Scientist: The target is a DUF6933 domain-containing protein from Desulfovibrionaceae: MPYIGCTKKLLNELKVNDCAEQSDFRGLRGWHGNTFRLYRSKAVLLVNDQTRFAIFIPRLVKKDFSNFDPIFRDRFKEALEWTNADAGLVAKALLQCGGCTYGKTHNRSVLGTMNDMKQAIEHILWYKFDRLPKTPEEIRYVTMHLNKTPYQGKDLNKYVFAAVNMRQMLTEL

The starting minibinder is: MSEIERRFRRRFRERLEEIDEVYEEAMRIKREKGLEAALKYAFRVLYEEISAASYKGFPYVKYLITGDEGDLKKFEEVLRF

Colleague: All structures and binding outcomes here are computed predictions, not measurements.

Scientist: I'm deciding whether to order the binder with L39K and Y47E. Does it bind better or worse than the start?

Colleague: Worse; predicted binding drops sharply. In the binder's third helix, L39 rests on the target's W126, while Y47 lies against the target's A120, H123 and Y127 and hydrogen-bonds to H123. The variant cannot be placed reliably. Charges probably suit these largely nonpolar contacts poorly, though either mutation could be responsible.

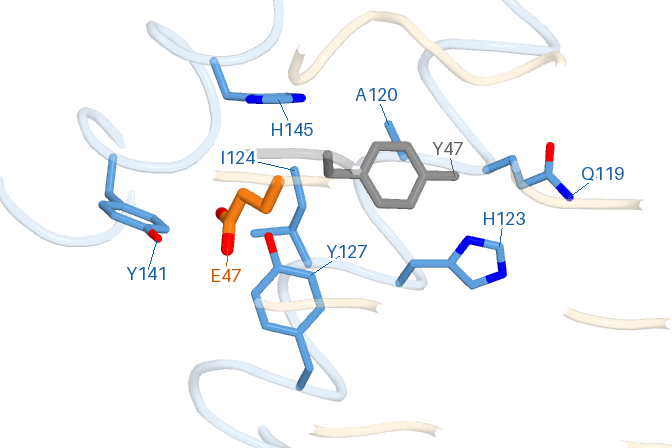
Y47E laid onto the earlier pose near H123 and Y127, with the old side chain gray, the new one orange and target residues blue. Only one of the repeated predictions is pictured each time, with dashes for its possible hydrogen bonds; only those that persist from model to model count as bonds in the text.

Scientist: Is the Y47F, A52T variant a poorer binder?

Colleague: Yes, far poorer in the predictions, with no dependable pose. Phenylalanine lacks the hydroxyl for bonding to the target's H123, and threonine adds branching where the binder's loop residue A52 meets the target's T149. This round cannot separate those effects.

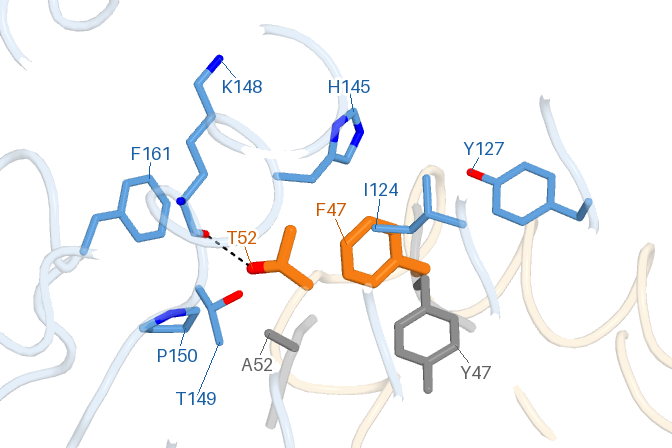
Y47F and A52T, with target residues including Y127, H145 and T149.

Scientist: Are K40R and F43A together harmful or helpful?

Colleague: Helpful, the predictions say. Both lie in the third helix. R40 keeps the lysine's contacts with the target's W126 and Y127 and adds a hydrogen bond to the W126 backbone. F43 lay against H123, W126 and Y127; alanine touches only Y127.

Elsewhere, the binder's E36 and L39 leave W126, its Y55 gains the target's M117 and a hydrogen bond to the L146 backbone, and its F81 reaches the target's G112. The binder may be settling differently, but neither mutation can be credited alone. This becomes the running best.

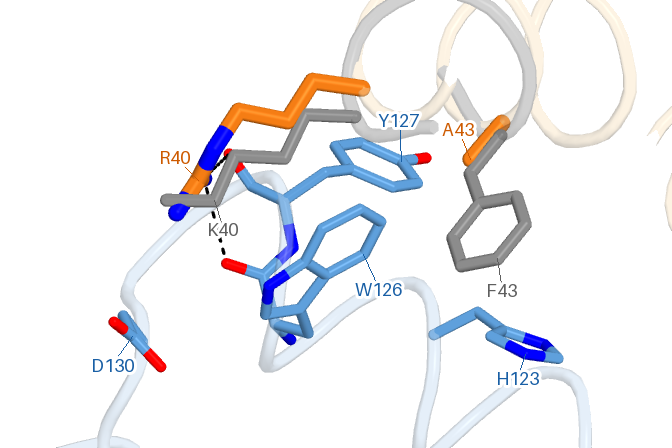
K40R and F43A with the target's H123, W126, Y127 and D130.

Scientist: Is P59L deleterious to binding?

Colleague: Yes, it is predicted to be severely deleterious here. P59, in the binder's fourth helix, only grazes the target's Q119, yet the leucine variant has no trustworthy placement. So faint a contact doesn't explain the loss.

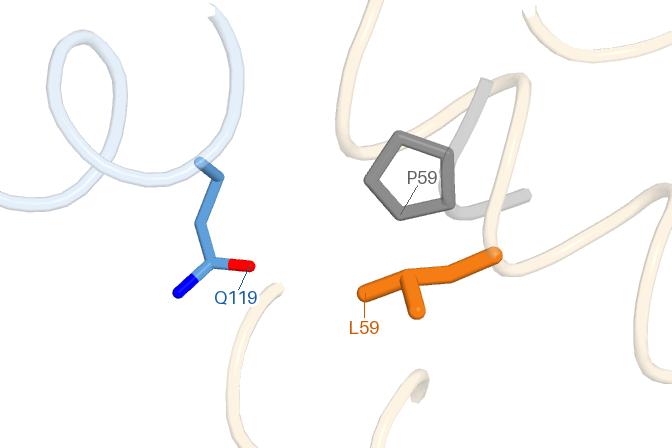
P59L with the target's Q119.

Scientist: Would E48N help or hurt the interaction?

Colleague: Hurt, and heavily, as modelled. The third helix's E48 lies against the target's Y127 and hydrogen-bonds to both Y127 and Y141. With asparagine, the pose becomes uncertain. Being shorter and uncharged, it probably cannot serve both tyrosines as glutamate does.

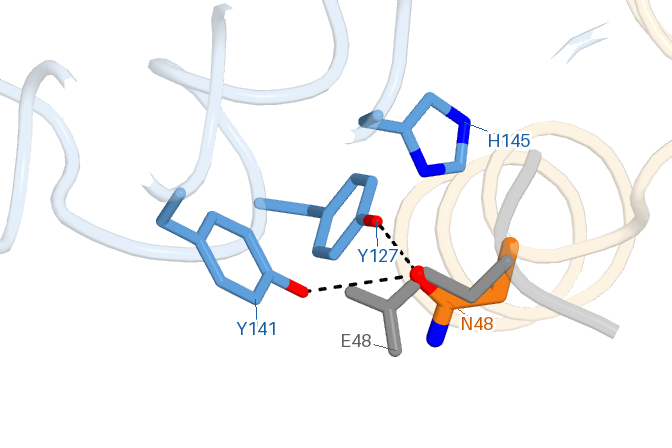
E48N with the target's Y127, Y141 and H145.

Scientist: Predict the outcome of R40F with F81Q on complex formation.

Colleague: Complex formation is predicted to be strongly disfavoured, and no convincing arrangement emerges. Phenylalanine cannot make R40's hydrogen bond to the target's W126 backbone, while glutamine replaces the binder's terminal ring, which rests on G112. Either loss might matter.

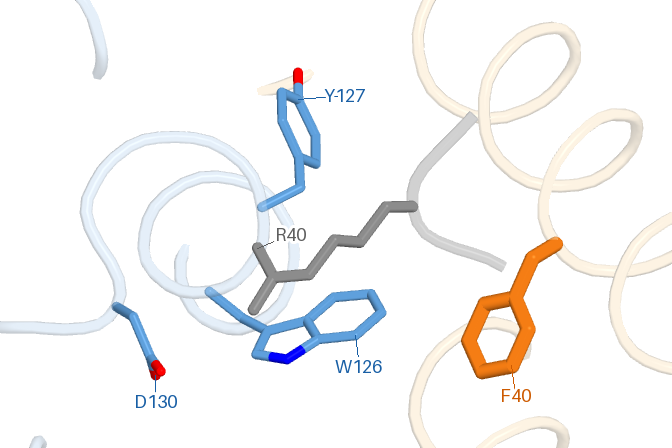
R40F laid onto the earlier pose, with the target's W126, Y127 and D130.

Scientist: Suppose I order F12Y with R44K. Better or worse than the running best?

Colleague: Worse; computed binding drops. F12, in the binder's first helix, brushes the target's Y159, whereas tyrosine makes no lasting contact. K44, in the third helix, lies against the target's Y127 as arginine did. The binder's E48 gains the target's H145, but its Y47 loses Y127. That lost ring contact may be the cost, though I can't assign it to either mutation.

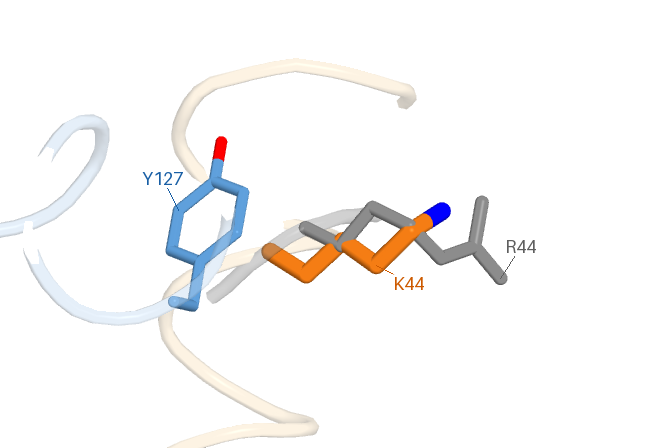
R44K with the target's Y127.

Scientist: Is the R40Y, F81L variant a poorer binder than the running best?

Colleague: Yes, it is expected to be much poorer, and its position is unresolved. A ring at 40 may again be unable to copy arginine's bond to the target's W126 backbone. But both aromatic substitutions also come with the removal of F81 from the target's G112, so the cause stays open.

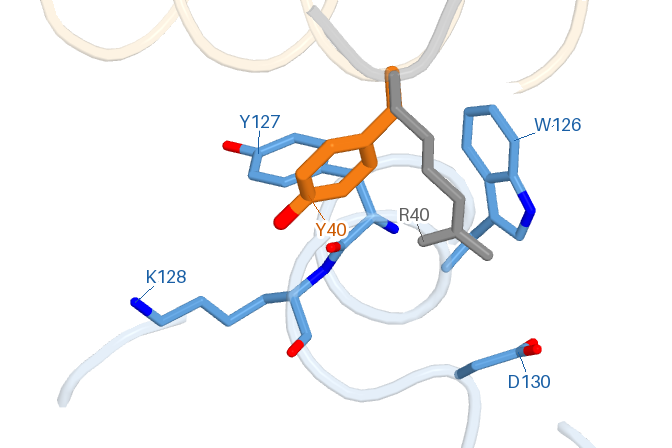
R40Y laid onto the earlier pose, with the target's W126, Y127, K128 and D130.

Scientist: Is R44L with Y55T harmful or helpful?

Colleague: Very harmful, going by the predictions. L44 still touches the target's Y127. Y55, in the fourth helix, covers the target's D116, M117, A120, L146 and T149 and bonds to the L146 backbone. Threonine keeps only D116, albeit with a hydrogen bond. It seems too small for this patch, though losing arginine at 44 may contribute.

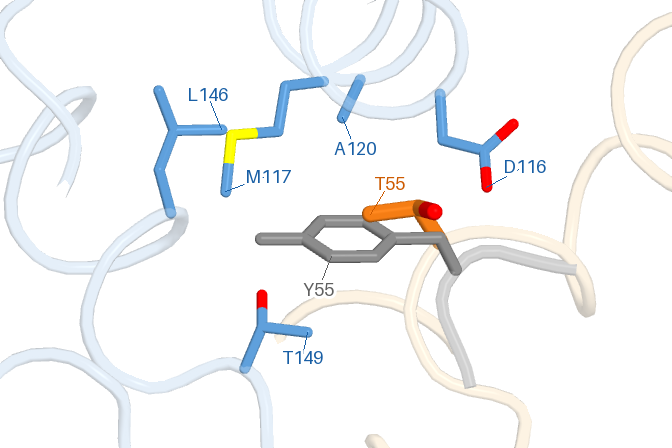
Y55T with the target's D116, M117, A120, L146 and T149.

Scientist: Is Y47F with Y55F deleterious?

Colleague: Yes, strongly so in the modelling, which finds no credible pose. Both rings remain, but without the hydroxyls for bonding Y47 to the target's H123 and Y55 to its L146 backbone. Y47F has now appeared in two poor variants, though never alone.

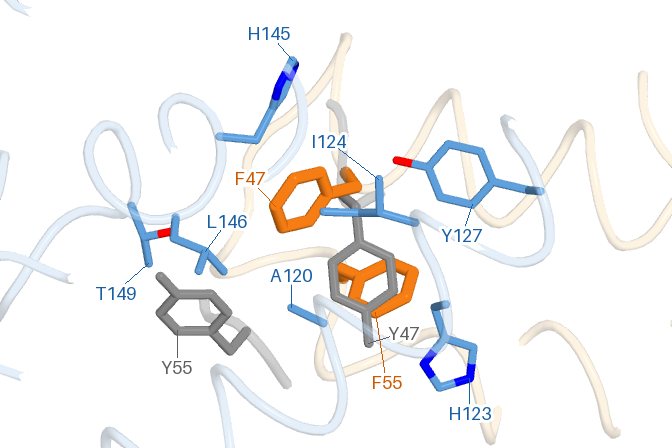
Y47F and Y55F, with target residues including H123, Y127 and L146.

Scientist: Would Y55L with I65V help or hurt?

Colleague: Help, by prediction. Leucine gives up the target's L146, hydrogen bond included, but keeps D116, M117, A120 and T149. That suggests nonpolar coverage matters more here than the hydroxyl. Position 65, also in the fourth helix, has no persistent target contact before or after, although an indirect effect is possible. The binder's L39, E48 and K56 gain packing against the target's W126, H145 and D116, respectively. Both mutations join the running best.

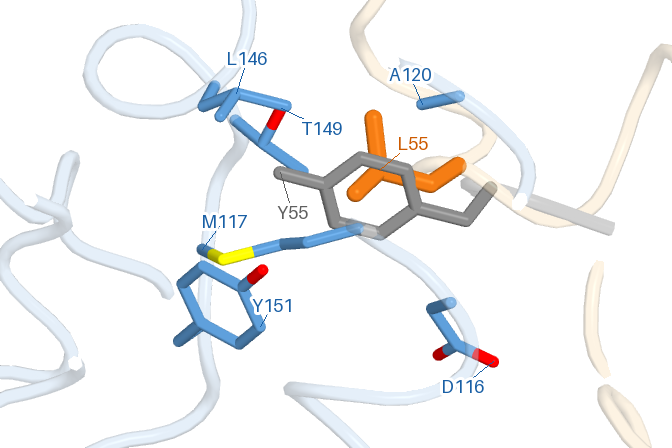
Y55L, with target residues including D116, M117, A120 and T149.

Scientist: What do A43V and S54L together do to complex formation?

Colleague: It is predicted to be heavily disfavoured, with no well-defined pose. The binder's A43 touches the target's Y127, and its loop residue S54 skims T149. Both grow, but the start accommodated phenylalanine at 43, so size alone is a weak explanation there. Valine's branching may suit the helix poorly, or leucine may disturb the loop.

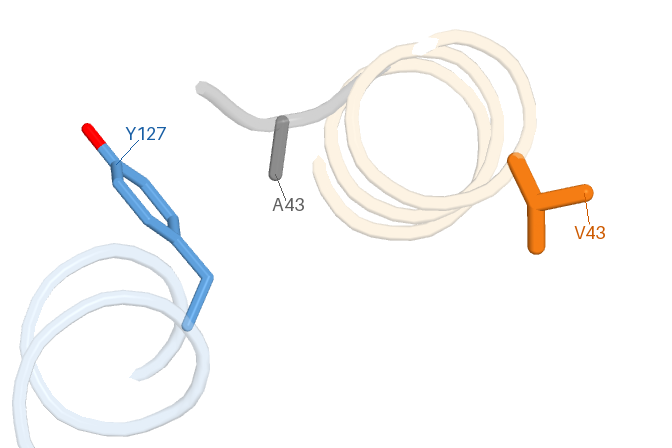
A43V laid onto the earlier pose, with the target's Y127.

Scientist: And if I order Y47F alone, does it bind better or worse?

Colleague: Worse; predicted binding falls steeply. Y47 nestles against the target's A120, H123, I124 and Y127, and phenylalanine leaves the docking uncertain. Only the hydroxyl is removed, which points to the hydrogen bond with H123 as an anchor. This mutation could account for both earlier losses that included it.

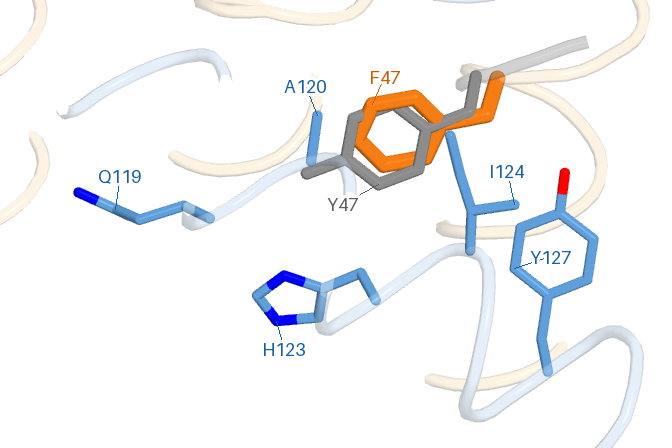
Y47F with the target's Q119, A120, H123, I124 and Y127.

Scientist: Is the K74Y variant a poorer binder?

Colleague: Yes, far poorer, as computed. K74, in the binder's fifth helix, lies against the target's Q119 and shares a backbone hydrogen bond with it. Tyrosine hardly reaches Q119, and the binder's V78 loses the target's D116. Removing the like charge near the target's K118 apparently doesn't compensate.

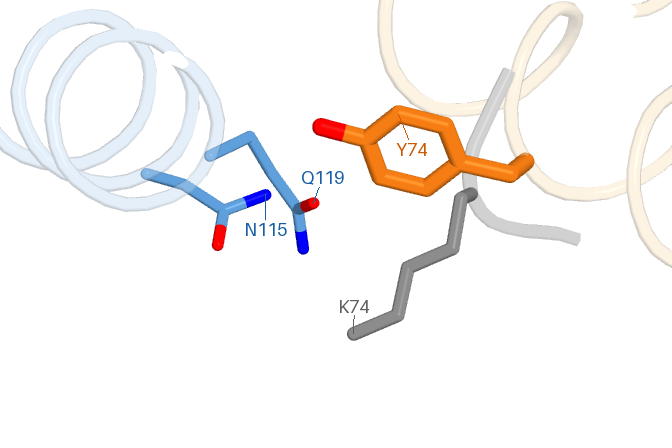
K74Y with the target's N115 and Q119.

Scientist: Is P59L harmful or helpful on the present running best?

Colleague: Helpful, according to the predictions. L59 lightly touches the target's H123 as well as Q119, and the binder's R11 gains a hydrogen bond to the target's Q152. Meanwhile, L39 loses W126, E48 loses H145, and R40 loses a hydrogen bond to the Y127 backbone. These trades don't clearly explain the gain. The same mutation fared badly before Y55L and I65V, so its effect seems to depend on that background. It is kept.

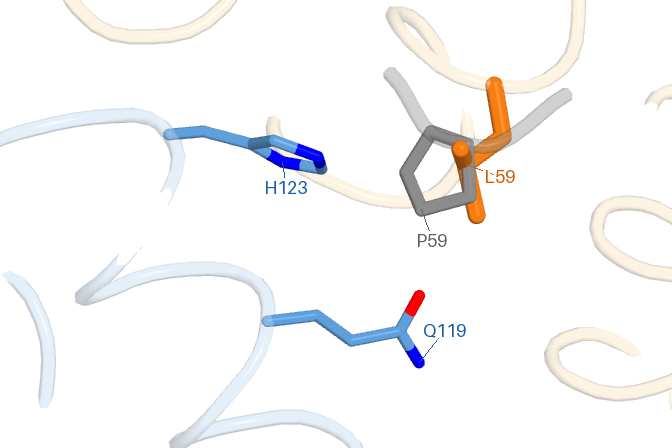
P59L with the target's Q119 and H123.

Scientist: Which design is best overall?

Colleague: The one carrying K40R, F43A, Y55L, P59L and I65V. It is predicted to bind far better than the start, with a confidently modelled interface.

Its sequence is: MSEIERRFRRRFRERLEEIDEVYEEAMRIKREKGLEAALRYAARVLYEEISAASLKGFLYVKYLVTGDEGDLKKFEEVLRF

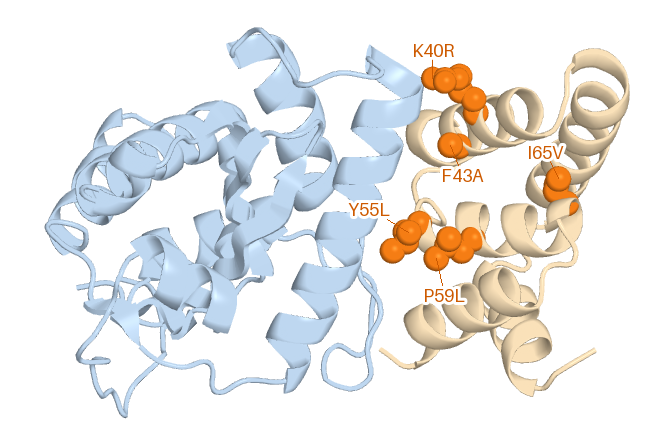
The final complex, with the target pale blue, the binder pale orange and side chains that differ from the start as orange spheres.

Scientist: So what does this target want from a binder?

Colleague: The predictions favour a helix laid against the target's H123, W126 and Y127. The clearest preferences are tyrosine at binder position 47, packing and hydrogen-bonding to H123, and glutamate at 48, which in the final design bonds to Y141 and forms a salt bridge with K128.

With less certainty, since they were changed in pairs, they favour arginine at 40 for the W126 backbone and a salt bridge with D130, alanine at 43 and arginine at 44 against Y127, and leucine at 55 beside D116 and Q119. The binder's F58 on H123 and R11 on Q152 complete the modelled interface.

They argue against removing Y47's hydroxyl, swapping E48 for asparagine or putting tyrosine at 74, and more tentatively against rings at 40 or threonine at 55. Leucine at 59 is favoured only with Y55L and I65V in place.